Scientist: The target is the Arm DNA-binding domain-containing protein from Aestuariivivens sediminicola.

Target sequence: MIKLNILIVITSSRIRRDNKASLICRITYDKSRKQFSTGLFINPKHWNSKQQYVELPEPDAELKNTQLSLIKIKLSQAYNYLGHLYKFIKSHPIKLVVTV

Starting minibinder: EEVSLLDVLDLFLSFAQQAASASSSSSSERYLYLISEDGKFAIIIKVSNGEVDISVQAADEEEAEEFEKEVEENKEAFIALVKLLLELFEELEQ

Modelled complex:
């Protein structure tokens, strides 16, 4: 089974006046990728990209790491449900339509 | 070409994110349509005030019966997926 890869990326190119940048969740599957904002903002100096972890002295680092873990858990659960549904979707090729 | 798994996931993520950000005040309804390539069937996912409803539209009643049965067999998974993603984005918007 092709695995869903989850990587948290910091947007160091857009630093706010309070020295914080956005953490983005990047999802890779096969050769495709999509991203969404985690809603978390941290000082880039407190981001450990290799360990995927928010370091002290970032305010509320433990809470922020818990929220990052929640994202990974929820995405893994979503992927499992989607694996079930994808069999159904493939048997009835479906054009993706988004409505407002 | 076939819809990729990531395209479907991204669609549900975008839908849940939009639904979560609209959730706080008056009744708002959001709809996601999953339409077959031949246009004969559609799965309609409705989110309103945290409730998730799944329904089916079809052009041909006889073919609709089998499709509706298949959707019903997968209904709980669709609902679980949407609810799980709504919970995620509601938590992230703290």
């Amino acid at each position: 089974m092709i695995k869903l890869n989850i990587l948290i990326v910091i947007t160091s190119s857009r630093i706010r006046r309070d020295n914080k940048a956005s953490l983005i969740c990047r999802i890779t599957y096969d050769k495709s990728r999509k991203q969404f904002s985690t809603g978390l903002f941290i000082n880039p100096k407190h981001w450990n990209s290799k360990q995927q972890y928010v370091e002290l002295p970032e305010p509320d680092a433990e809470l922020k790491n818990t929220q990052l873990s929640l994202i990974k858990i929820k995405l893994s659960q979503a992927y499992n449900y989607l694996g079930h549904l994808y069999k159904f979707i493939k048997s009835h090729p479906i054009k993706l339509v988004v409505t407002v | 070409e076939e819809v990729s798994l990531l395209d479907v996931l991204d669609l549900f993520l975008s839908f849940a994110q939009q639904a979560a950000s609209a959730s706080s005040s008056s009744s708002s309804e959001r709809y996601l349509y999953l339409i077959s390539e031949d246009g004969k069937f559609a799965i309609i996912i409705k989110v309103s005030n945290g409730e998730v409803d799944i329904s089916v539209q079809a052009a041909d009643e006889e073919e609709a019966e089998e499709f509706e049965k298949e959707v019903e067999e997968n209904k709980e998974a669709f609902i679980a997926l949407v609810k799980l993603l709504l919970e995620l984005f509601e938590e992230l918007e703290q």

Colleague: All structures and outcomes here are computed predictions, not laboratory measurements.

Scientist: Is the binder mutant L81Y+E91Q a predicted gain, loss or neutral for binding?

Colleague: A large predicted loss, so the starting design remains the template. Binder L81, in helix 2, lies against target A78 and L85, and tyrosine also reaches target L82. Binder Q91 touches target L70 as glutamate did. A bulky ring with a hydroxyl may suit that nonpolar patch poorly, though the lost charge could also matter.

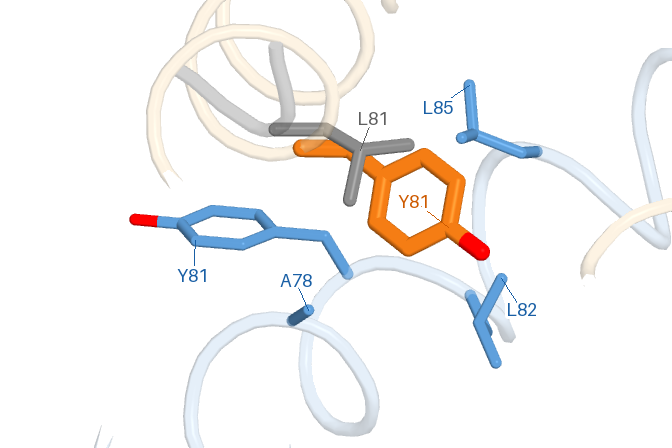
L81Y near target A78, Y81, L82 and L85, with the old side chain gray, the new one orange and target residues blue. In every panel, a dashed line is a polar contact in that particular model; only those that persist from model to model count as bonds in the text.

Scientist: Does A77I+L85H disrupt the modelled association?

Colleague: Yes, severely, in the prediction. In helix 2, binder A77 rests against target L85, while the binder's own L85 grazes target A78. The mutant cannot be placed reliably, so crowding by isoleucine and burial of a polar histidine are only possible explanations.

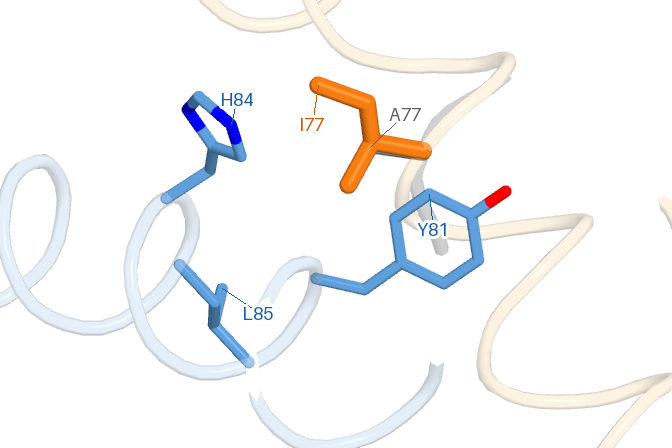
A77I with target Y81, H84 and L85.

Scientist: Does S4D+L92V strengthen predicted binding?

Colleague: No, predicted binding gets weaker. Binder S4, in the opening loop, brushes target Y86, whereas aspartate finds no lasting partner. In helix 2, binder V92 keeps leucine's contacts with target T38 and I71. Binder L6 loses target I27, R33 and K34, suggesting that helix 1 sits less well.

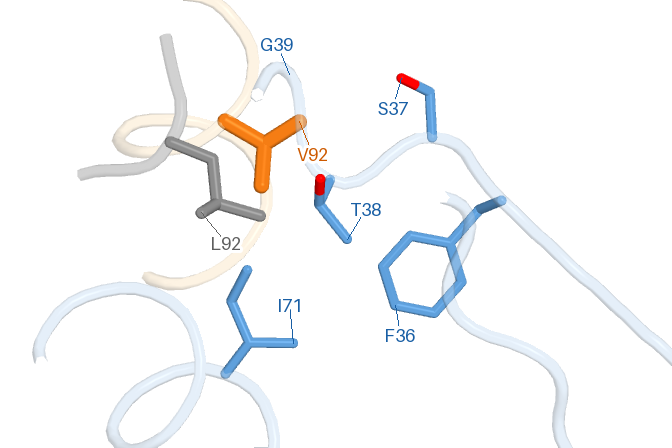
L92V with target F36, S37, T38, G39 and I71.

Scientist: What's the verdict on F78L+L88K?

Colleague: Unfavourable, with far weaker computed binding. Both positions are in binder helix 2, where F78 meets target L85 and F88, and L88 meets target I71 and K74. No dependable complex emerges for the mutant. Removing an aromatic ring could cost packing, and the new lysine could repel target K74.

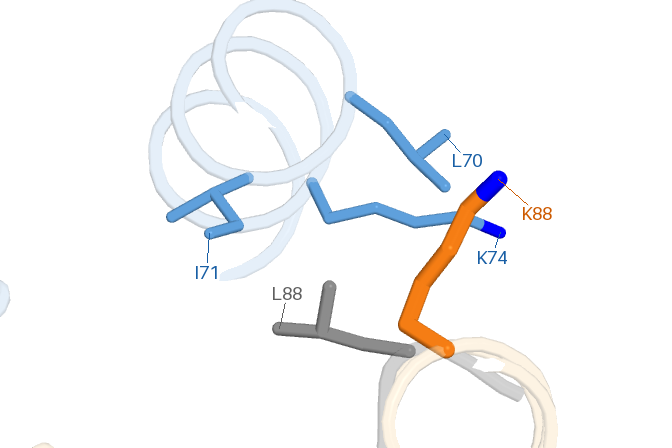
L88K laid onto the earlier design's pose, with target L70, I71 and K74.

Scientist: With L5Y+S36L, is the binder expected to become less sticky?

Colleague: Yes, it is predicted to be less sticky. Binder L5, in helix 1, nestles among target Y29, Y79, L82 and Y86. Tyrosine keeps only Y29 and Y86, perhaps because it fits leucine's space poorly. In strand 1, binder S36 skims target P93, I94 and K95, while leucine settles against target H92 and I94.

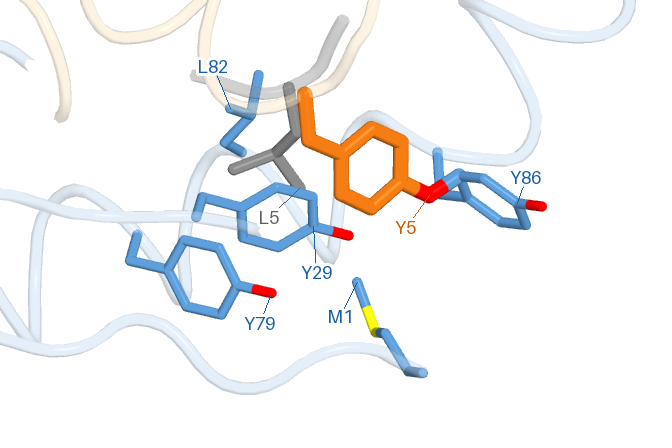
L5Y with target M1, Y29, Y79, L82 and Y86.

Scientist: How would you label A80G+L88I: gain, loss or neutral?

Colleague: Neutral for predicted binding, so the template stays. In binder helix 2, glycine loses most of A80's contact with target Y81. Binder I88 stays against target K74 and trades target I71 for L75, which may preserve comparable nonpolar packing.

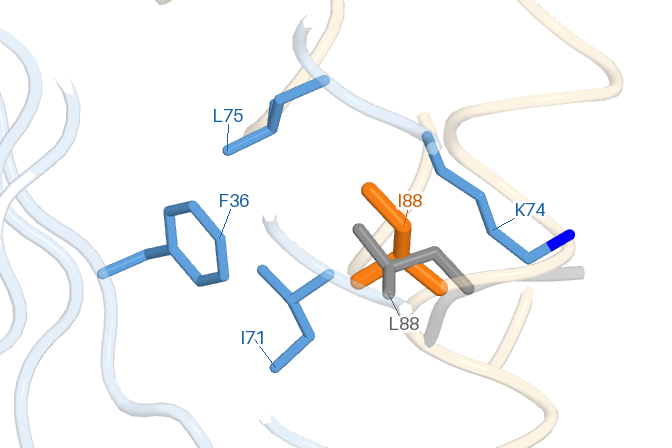
L88I with target F36, I71, K74 and L75.

Scientist: Is L11F+E37D predicted to disrupt association?

Colleague: Yes, modelled association is weakened. Binder L11, in helix 1, touches target L96 and V98, and phenylalanine adds target V97. Binder loop residue 37 keeps its backbone hydrogen bond to target P93 and its packing against P93 and K95. Binder V71 loses target F88, but the contacts offer no clear explanation.

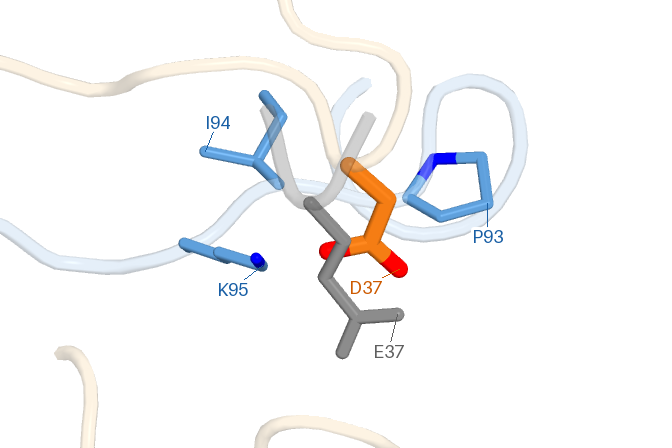
E37D with target P93, I94 and K95.

Scientist: Does L88I+Q94L strengthen computed binding?

Colleague: No, computed binding stays about the same. Binder I88 again exchanges target I71 for L75 while keeping K74, so isoleucine seems tolerated. The binder's terminal residue 94 makes no persistent contact as either glutamine or leucine.

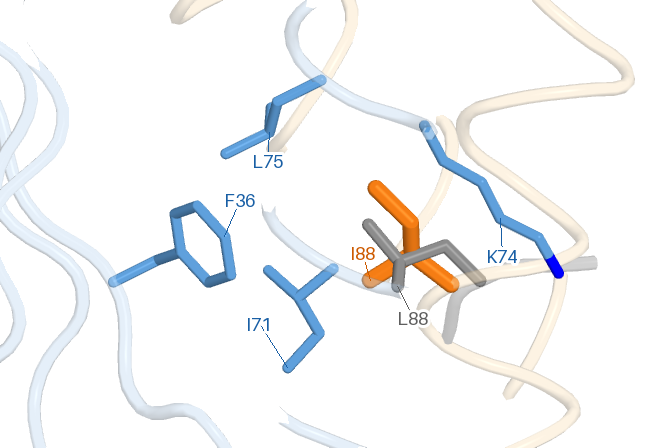
L88I beside target F36, I71, K74 and L75.

Scientist: What's the verdict on L88K+L92M?

Colleague: Strongly unfavourable for predicted binding. In the template, binder L88 lies against target I71 and K74, and binder L92 against target T38 and I71. The mutant's placement is too uncertain to describe. Both L88K mutants fare badly, which points to a misplaced positive charge, though neither isolates it.

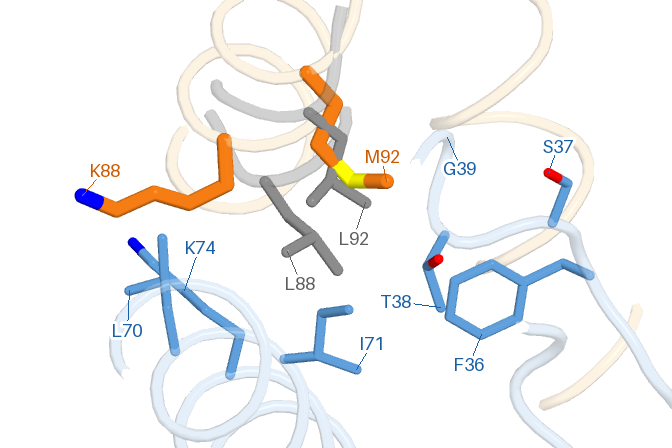
L88K+L92M laid onto the earlier design's pose, with target F36, S37, T38, G39, L70, I71 and K74.

Scientist: Does L6H+D10Y make the modelled binder less sticky?

Colleague: No, it is predicted to be about equally sticky. In helix 1, binder L6 touches target I27, Y29, S32, R33 and K34, whereas histidine touches target Y29 and Y79. Binder D10 loses its salt bridge to target K34, but tyrosine lies along R33 and K34, and binder S14 gains a hydrogen bond to that lysine. The changes may offset each other.

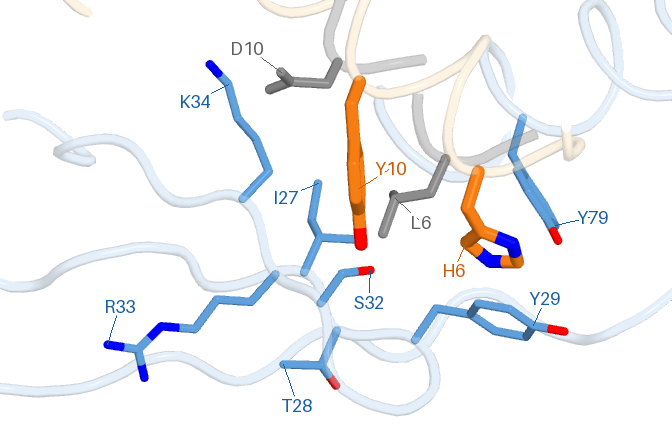
L6H+D10Y with target I27, T28, Y29, S32, R33, K34 and Y79.

Scientist: Gain, loss or neutral for Y31F+Q94S?

Colleague: Neutral, as modelled. In strand 1, binder Y31 only grazes target T99, and phenylalanine just brushes T99 and V100. Binder residue 94 still has no regular partner. Both positions look peripheral.

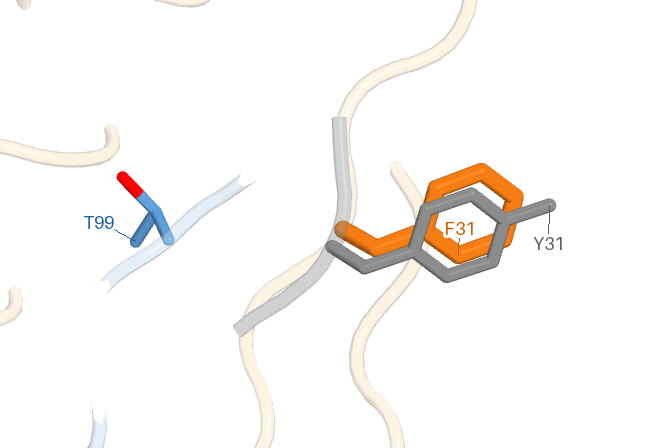
Y31F with target T99.

Scientist: Does V3E+N74Q disrupt the predicted association?

Colleague: No, predicted association is promoted, and this mutant becomes the template. In the opening loop, binder E3 keeps valine's backbone hydrogen bond to target Y86 and its contact with target L96. In helix 2, binder N74 touches target L85 and F88; the longer glutamine keeps F88, leaves L85 and hydrogen-bonds to target H84. Binder D7 also gains a salt bridge to target K34. These polar contacts may explain the gain, but neither mutation can be credited alone.

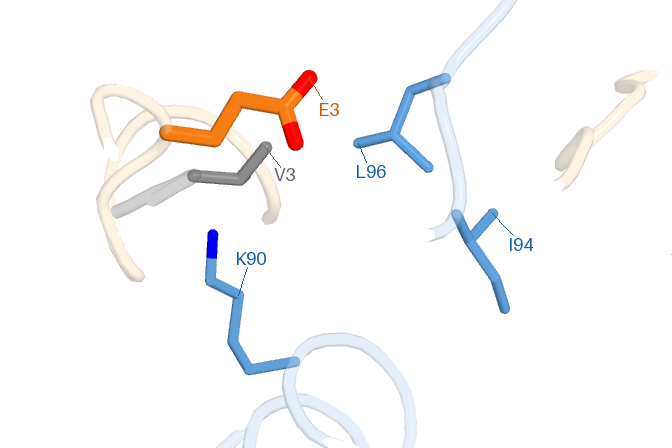
V3E with target K90, I94 and L96.

Scientist: On that template, does Q74D+L84F strengthen modelled binding?

Colleague: No, modelled binding gets far weaker, with no trustworthy bound arrangement. Aspartate is charged and shorter than binder Q74, so it may miss target H84. Binder L84, also in helix 2, fits among target K74, Q77, A78 and Y81, where phenylalanine may be too bulky.

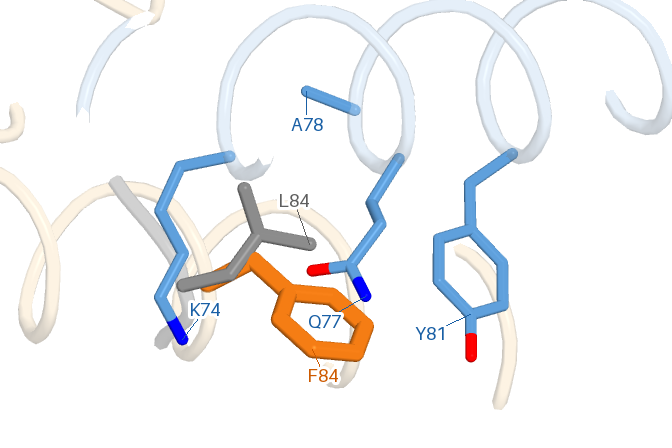
L84F with target K74, Q77, A78 and Y81.

Scientist: And the verdict on L5V+A77Y?

Colleague: Unfavourable, with weaker predicted binding. Binder V5 keeps target Y29, Y79 and Y86 but loses L82, as tyrosine did, suggesting that leucine's shape matters. Binder Y77 adds target Y81 and H84 to alanine's contact with target L85, while binder D7 loses its salt bridge. Touching more residues locally does not ensure a better design.

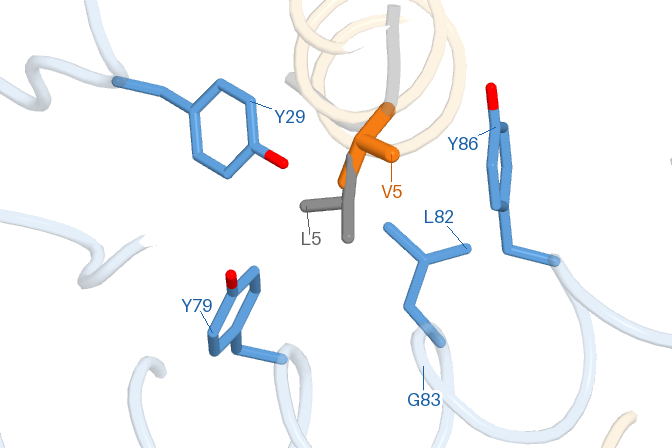
L5V with target Y29, Y79, L82, G83 and Y86.

Scientist: Is the L11F+E70D mutant expected to be less sticky?

Colleague: No, about equally sticky in the prediction. Binder F11 keeps leucine's contact with target V98 but loses L96. In helix 2, binder D70 stays against target F88 but lacks glutamate's hydrogen bond to target H92, which may be dispensable. This hints that E37D contributed to the loss with L11F+E37D, although the templates differ.

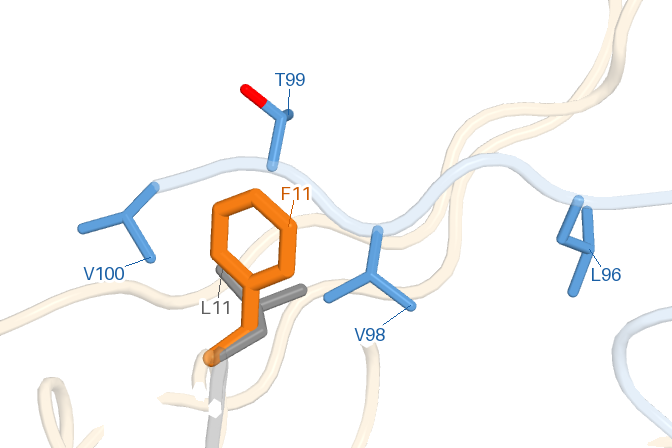
L11F with target L96, V98, T99 and V100.

Scientist: Would you call E1V+D7T a gain, a loss or neutral?

Colleague: A large loss in computed binding. Binder E1, in the opening loop, has no stable contact, whereas V1 makes a backbone hydrogen bond to target Y86 and binder E3 loses its own. In helix 1, binder T7 gives up aspartate's salt bridge to target K34, and binder L6 loses target I27 and R33. The missing charge pair, a rearranged loop or both could be responsible.

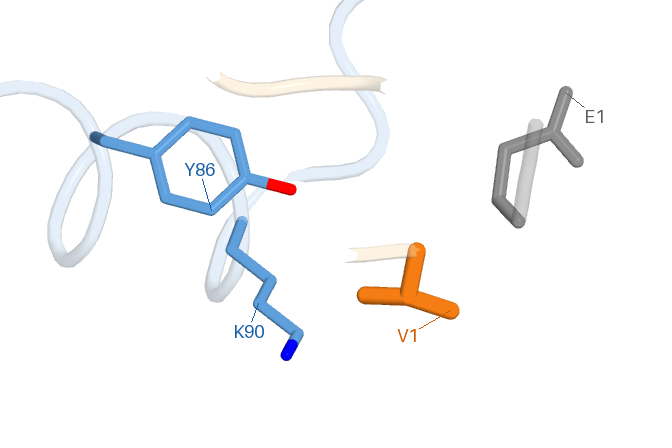
E1V, with the old binder laid onto the new pose, beside target Y86 and K90.

Scientist: Does L11K+Q17R disrupt the computed association?

Colleague: No, computed association is promoted, and this becomes the template. Both mutations are in binder helix 1. Where L11 touches target L96 and V98, lysine lies along V98 and V100 and hydrogen-bonds to the V98 backbone. Binder Q17 has no settled partner, but arginine reaches target F36 and hydrogen-bonds to the backbone of target S37. Binder E3 gains a salt bridge to target K90, and binder strand 1 shifts its pairing along the target. Long side chains that pack with their stems and bond with their tips may suit these sites, though their separate effects are unknown.

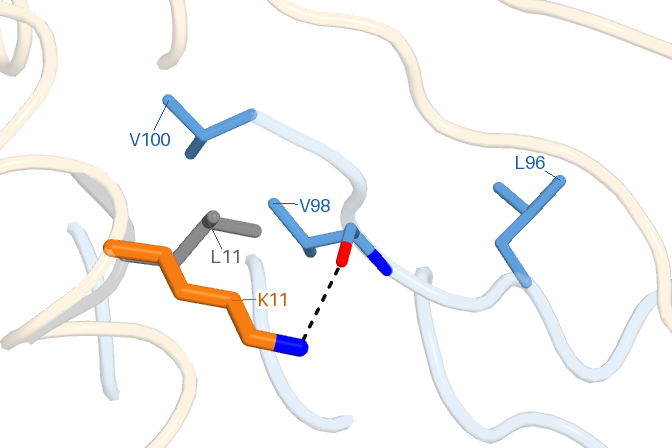
L11K with target L96, V98 and V100.

Scientist: Which design is best overall?

Colleague: The one carrying V3E+L11K+Q17R+N74Q, which has a confidently modelled interface and is predicted to bind far better than the start.

Final sequence: EEESLLDVLDKFLSFARQAASASSSSSSERYLYLISEDGKFAIIIKVSNGEVDISVQAADEEEAEEFEKEVEEQKEAFIALVKLLLELFEELEQ

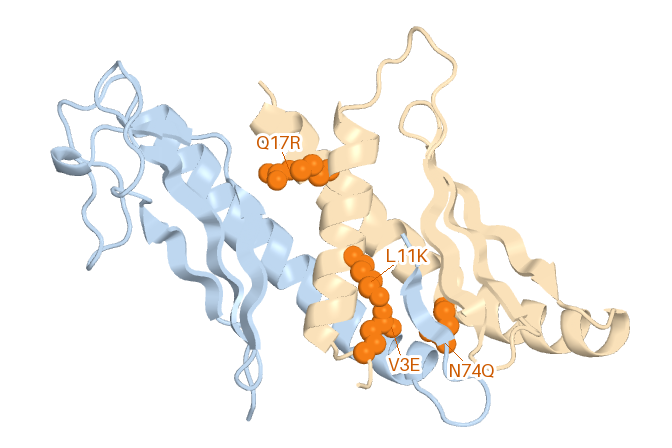
The whole final complex, with the target pale blue, the binder pale orange and side chains that differ from the start as orange spheres.

Scientist: What does this target want from a binder?

Colleague: The predictions favour a closely fitted nonpolar core. Binder L5, L6, L9 and L13 cover the target surface around I27, Y29, F36 and L82. Binder F78, L81, L84 and L88 follow the target helix from L70 to I89, with isoleucine tolerated at binder position 88. The backbones of binder Y33, I35 and E37 pair with target T99, V97 and K95.

Around that core, they favour acidic side chains at binder positions 3 and 7 for target K90 and K34, long basic ones at binder positions 11 and 17 for the target backbone, and glutamine at binder position 74 for target H84.

They disfavour mutants with lysine at binder position 88, bulkier residues at 77, 81 or 84, tyrosine or valine at 5, or threonine at 7. Because the mutations come in pairs, each single-position preference remains an inference.